The target was a bacterial non-canonical purine NTP pyrophosphatase. Its site combined an acidic loop with a neighbouring patch of aromatic and aliphatic side chains.

Target sequence: MKITYVTGNKFKVYTAEKYLNPLGFTIDSIKLDIPEIQADSIEDISVYSANIASKELNKAVLVNDSGLIIPALGDFPGPYSKYVEKTIKEDGILQLMQNQKNRDAYFLEVLVYKELDKEPKVFKSLTKGSISKNKKGTDGWSYDFIFIPEGSDKTLAEYTEDERYKFFDDEAYIKLADYIKKNQ

Starting minibinder, 66 residues: MSDLIIEIPETEADRVAVDLVSLRRKNPEIARQALELFAEVGGMDEEFARELAERKRRLRAKRERQ

The two are predicted to dock like this:
Amino acid sequence: MKITYVTGNKFKVYTAEKYLNPLGFTIDSIKLDIPEIQADSIEDISVYSANIASKELNKAVLVNDSGLIIPALGDFPGPYSKYVEKTIKEDGILQLMQNQKNRDAYFLEVLVYKELDKEPKVFKSLTKGSISKNKKGTDGWSYDFIFIPEGSDKTLAEYTEDERYKFFDDEAYIKLADYIKKNQ
Amino acid sequence: MSDLIIEIPETEADRVAVDLVSLRRKNPEIARQALELFAEVGGMDEEFARELAERKRRLRAKRERQ
């Protein structure tokens, strides 16, 4: 079975292939220009992108967005996660967290599968953790330096890429695969 | 789904802090602090701004063909 994955991010394609190839899917990636928007949630952004991409390509598509959610900050950066990464970065997040007692945080991955003439289907994986007091580690991206996954006392960036896999699950990909198989 | 969908501004003024509409509704004090931090850094990095400008140019060309 073939999935059209609308992304220009090679890491996203590799990740999707890793989870979906064993389940009988092949990934066909396509890069599209989609307007950058503000919205109330990461899900809202992903649904917007899926609807535009499905209409433009005239077929079913997969899109993905992810972000860091910090309840003490009103779920910020949330849907602004990419913008924050390119502006105030993790250092700015730490400044906003300076006087916050509640350091709970969640990394949210959202997959949206949009079929022509159907409502978009949303699949989520949530990784619980907390925001560290300081940046730590040497191997990672932006928020990896300040995110301590549940079950650990280290940030993601204090692990190697190979070691970090244990903190993330494939639940969203399994549910996506089940949905597509059930509706064929 | 939220009713709030606003395109991010497309100019070199994109180095100016984005109006955090959603955050201002949820936590106006944090939004105020974040906007002050955005102002200190002078907006988004040059590579990201260039990427957004190029994408908007391609979207405009596509719309004009239709």

The binder's N-terminal loop initially lay along target residues Pro35 to Asp40, its first two helices covered target Phe76, Tyr80, Tyr83 and Ile88, and its third helix reached target Asp33. All structures and outcomes here were predicted computationally, and none was tested by experiment. Each step was compared with the parent sequence, the best design up to that point.

Step 1, L4P+V18F, reduced predicted binding. Binder Leu4 had only grazed the acidic loop, while Val18 had rested against target Tyr83 and hydrogen-bonded to it through the backbone. The variant could not be placed reliably, so its contacts offered no explanation.

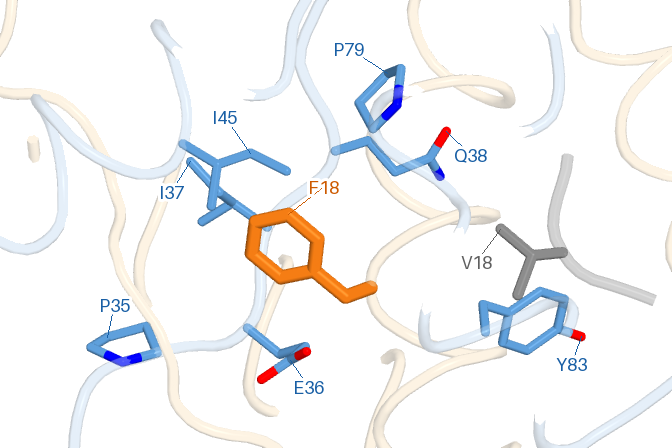
V18F overlaid on the parent pose near target Gln38 and Tyr83, with the old side chain gray, the new one orange and target residues blue. Dashes in these pictures mark polar contacts in a single prediction; the description keeps to bonds found in a majority of the models.

With S2G+F38G in step 2, predicted binding was reduced, and no dependable pose emerged. Binder Ser2 had hydrogen-bonded to target Asp40, and binder Phe38 had nestled against target Tyr83, Thr87 and Ile88. Glycine offers neither a hydroxyl nor a ring, and either loss may have mattered.

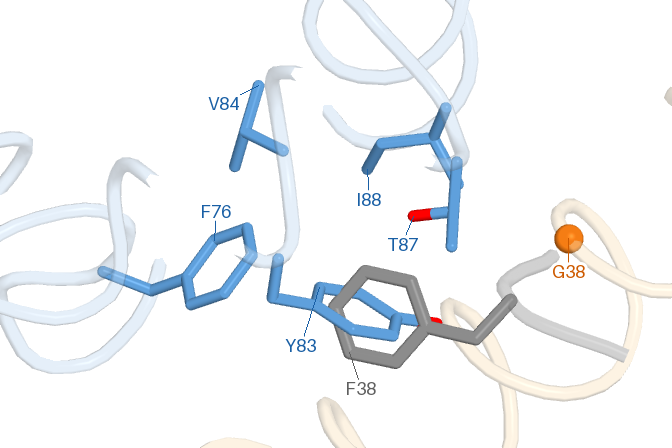
F38G beside target Tyr83, Thr87 and Ile88.

Step 3 introduced V18F+R55V and reduced predicted binding, leaving the binder's placement uncertain. Besides enlarging the residue next to target Tyr83, it removed binder Arg55, whose salt bridge to target Glu36 valine could not reproduce.

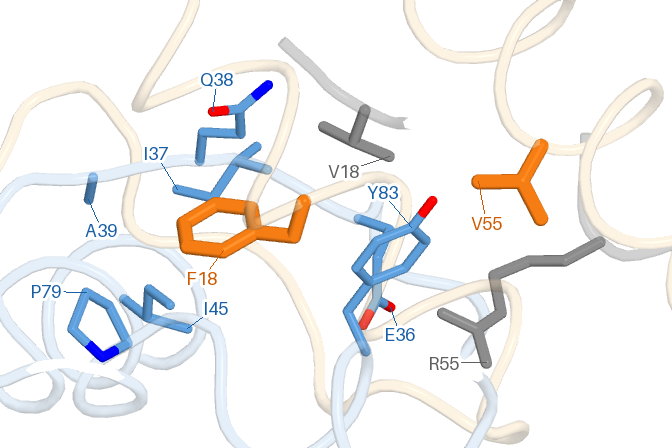
V18F+R55V laid onto the parent pose, with target Glu36, Gln38 and Tyr83.

M44R+R55H, in step 4, reduced predicted binding. Binder Met44 had leaned on target Tyr83, and arginine put a charge at that position. Histidine, shorter and mostly neutral, was probably a poor partner for target Glu36, although no trustworthy pose was available to show it.

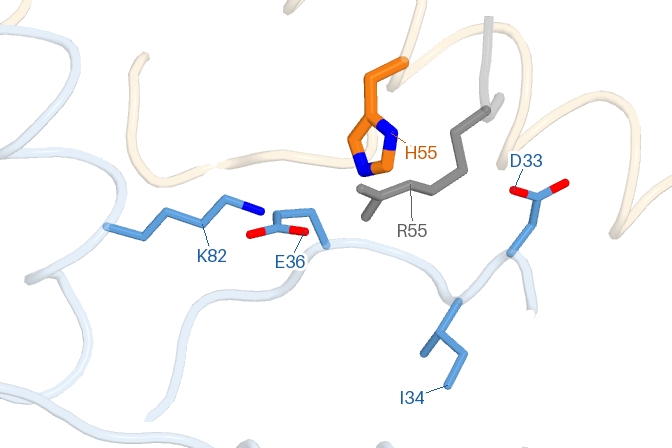
R55H on the parent pose, near target Asp33, Glu36 and Lys82.

In step 5, E7Q+R58E reduced predicted binding and gave no settled arrangement. Binder Glu7 had touched target Pro35, and binder Arg58 had formed a salt bridge with target Asp33. Reversing the latter charge may have turned attraction into repulsion.

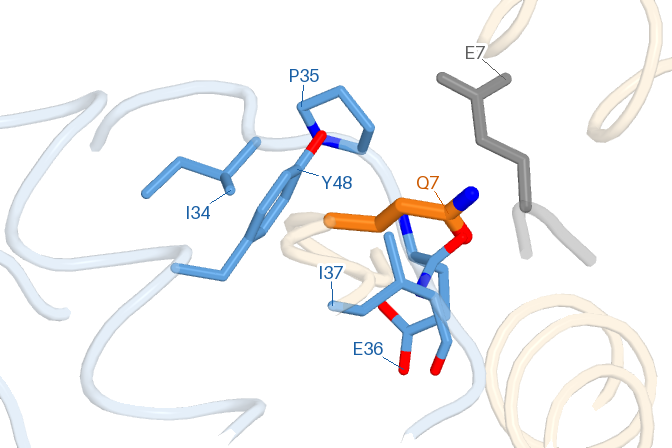
E7Q superimposed on the parent pose beside target Pro35 and Glu36.

After A34G+R55E in step 6, predicted binding was reduced and the pose was unresolved. Glycine removed the binder methyl group that had met target Phe76, and it tends to loosen helices. Glutamate placed an acid where the binder had paired with target Glu36. Both could have contributed.

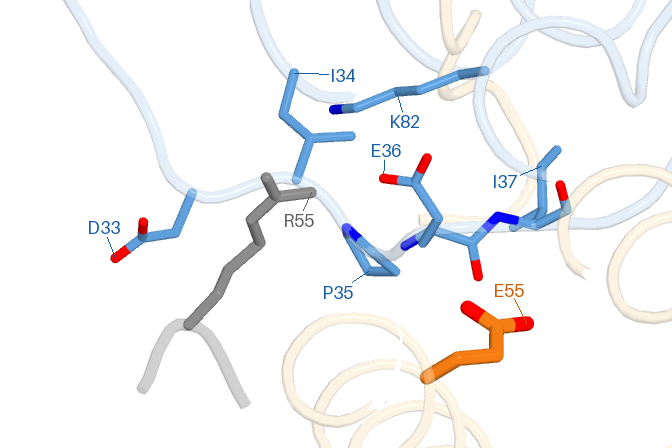
R55E on the parent pose, with target Asp33, Glu36 and Lys82.

Step 7, L23Q+M44R, reduced predicted binding. Binder Leu23 and Met44 had covered target Phe76 and Tyr83, respectively. More polar side chains plausibly suited those rings less well, but the new contacts could not be modelled with confidence.

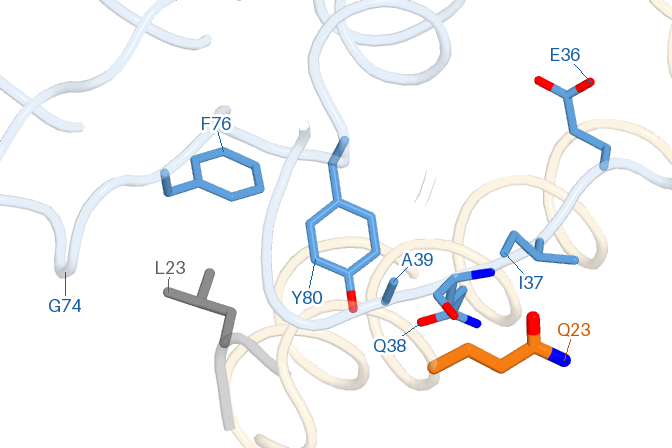
L23Q overlaid on the parent pose near target Gly74, Phe76 and Tyr80.

V16M+D19N followed in step 8, and predicted binding was reduced. Binder Val16 had scarcely reached target Tyr83, while binder Asp19 had bonded to target Gln38 through its backbone, which asparagine could also do. These contacts did not explain the result, and the variant had no reliable pose.

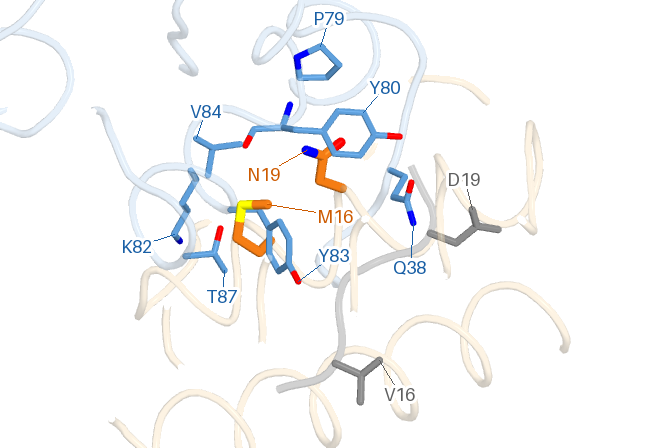
V16M+D19N laid onto the parent pose, with target Gln38, Tyr80 and Tyr83.

In step 9, L37F+L52D reduced predicted binding and left the docking uncertain. Binder Leu37 had fitted among target Ile88, Gly92, Gln95 and Leu96, where a rigid ring may have been too bulky. Binder Leu52 had brushed target Glu36, an unfavorable neighbour for aspartate. The starting design remained the parent sequence.

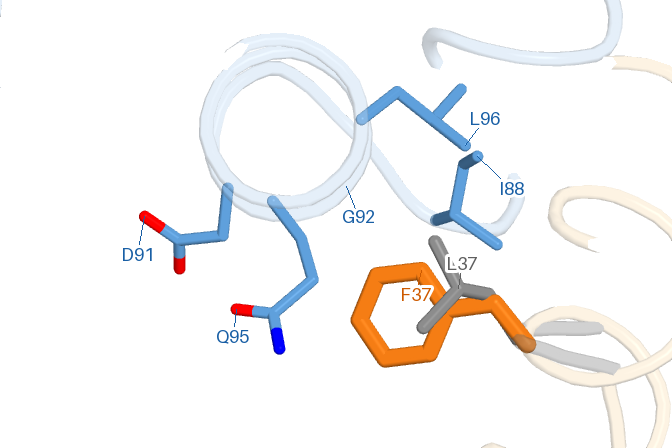
L37F among target Ile88, Gly92, Gln95 and Leu96.

Step 10, L4P+D19I, greatly improved predicted binding, and both mutations were carried forward. Binder Pro4 met target Asp44, where leucine had only skimmed the acidic loop. Binder Ile19 exchanged the backbone bond to target Gln38 for packing against target Phe76, Tyr80 and Tyr83, an aromatic cluster likely to prefer hydrocarbon to a carboxylate.

The pose also shifted: the backbone pairing with target Gln38 passed from binder Ile6 to Glu7, and binder Ile6 settled against target Ile37 and Tyr48. Since L4P had also appeared in step 1, its partner mutation evidently mattered, but neither change was tested alone.

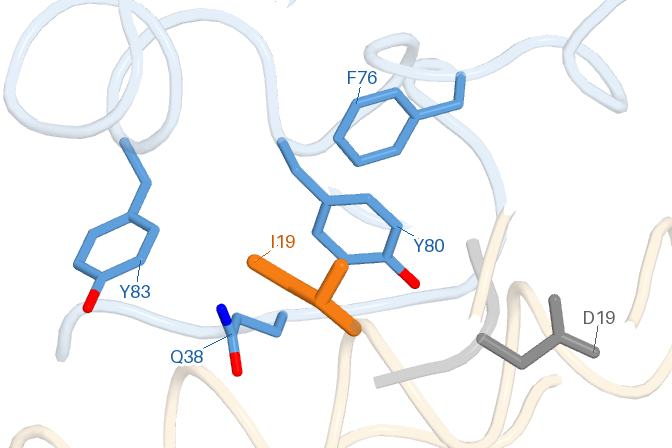
D19I with the old binder laid onto the new pose, beside target Phe76, Tyr80 and Tyr83.

With I5V+D14R in step 11, predicted binding was sharply reduced. Both original residues had lightly touched target Gln38. Binder Val5 now reached target Ile37, while binder Arg14 found no steady partner. Despite gains elsewhere, binder Pro4, Ile6 and Glu7 lost their respective interactions with target Asp44, Tyr48 and the Gln38 backbone, suggesting that the N-terminal loop had been unseated.

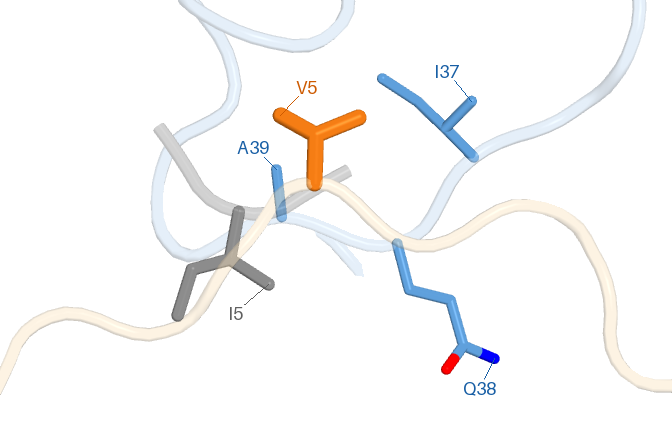
I5V next to target Ile37, Gln38 and Ala39.

S22F+N27Y, in step 12, reduced predicted binding. Binder Ser22 had hydrogen-bonded to target Asp40 and Tyr80, and binder Asn27 to the backbone of target Ala72. The phenylalanine merely lay against the serine's former partners, and the tyrosine against target Leu73 and Gly74. Added packing apparently did not repay the lost hydrogen bonds.

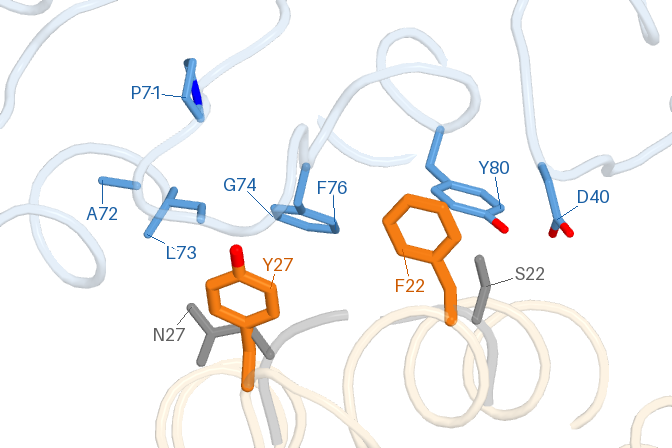
S22F+N27Y with target Asp40, Ala72, Leu73, Gly74 and Tyr80.

Step 13 introduced V16I+A34V, which improved predicted binding and became the parent sequence. Binder Ile16 kept valine's contact with target Tyr83. Binder Ala34 had hardly reached target Leu96, whereas valine pressed against both it and target Phe76. Binder Leu23 also gained contact with target Gly74. Slightly larger hydrophobic side chains probably filled spare room, though their separate contributions were unknown.

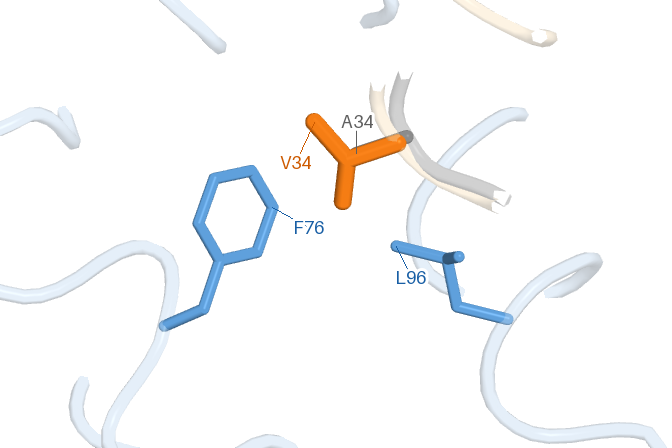
A34V beside target Phe76 and Leu96.

In step 14, V18F+V41L improved predicted binding, and the pair was retained. Binder Val18 had touched target Gln38, and phenylalanine extended that contact across target Ala39, Asp40 and Tyr80. Binder Leu41 stayed on target Thr87 and Ile88. Target Gln38 gained hydrogen bonds with binder Glu7 and the Asp14 backbone while losing contact with binder Arg15. V18F had accompanied reductions in steps 1 and 3, so the shifted pose may have made room for the ring, although the partner mutations also differed.

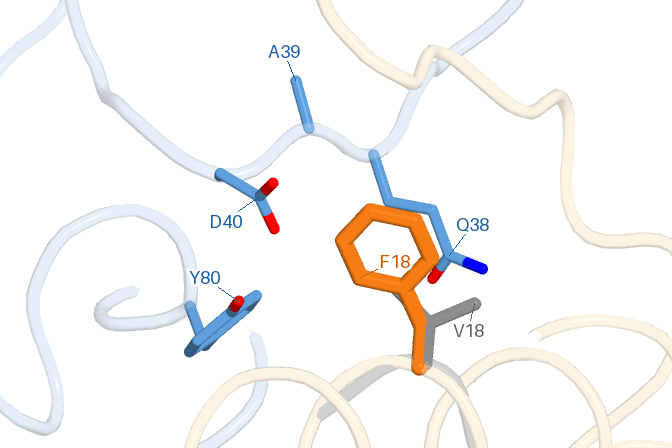
V18F with target Gln38, Ala39, Asp40 and Tyr80.

Step 15, L23V+L41N, reduced predicted binding. The binder's shorter Val23 held target Phe76 but lost Gly74, and its polar Asn41 held target Thr87 but lost Ile88. Binder Glu7 also gave up its recently gained hydrogen bond to target Gln38. Thinner hydrophobic coverage was a likely cause.

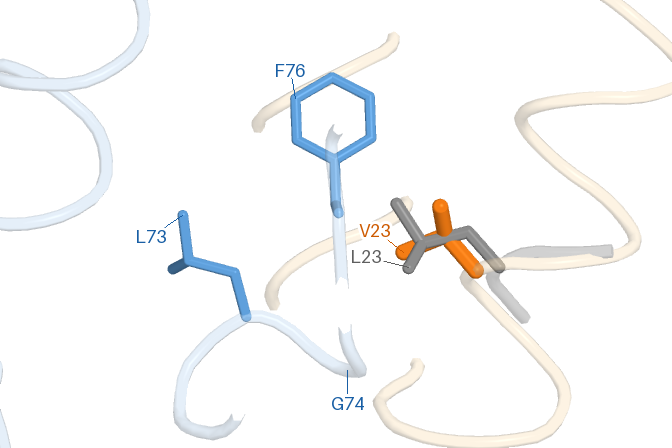
L23V near target Leu73, Gly74 and Phe76.

The best design overall was that of step 14. It carried L4P+V16I+V18F+D19I+A34V+V41L, with a confidently modelled interface and predicted binding greatly improved over the start.

Final sequence: MSDPIIEIPETEADRIAFILVSLRRKNPEIARQVLELFAELGGMDEEFARELAERKRRLRAKRERQ

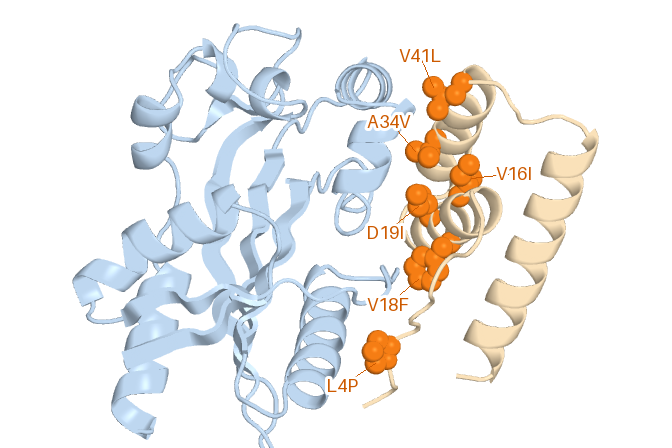
The final complex, with the target pale blue, the binder pale orange and side chains that differ from the start as orange spheres.

The predictions favored a hydrophobic binder face: Ile16, Ile19, Leu23, Val34 and Phe38 over the target's aromatic cluster, with binder Leu37 and Leu41 around target Ile88. Along the acidic loop, they favored backbone pairing between binder Glu7 and target Gln38, flanked by packing from binder Pro4 and Ile6, and, in the final pose, an aromatic ring at binder position 18. Target Asp40 was served by a small hydrogen-bonding side chain, binder Ser22, and a positive one, binder Arg25.

Because mutations came in pairs, preferences at single positions remained inferences. Within that limit, the predictions argued against polar residues or truncations on the hydrophobic face, aromatic rings at binder positions 22, 27 and 37, and changes that pulled the N-terminal loop out of its backbone pairing.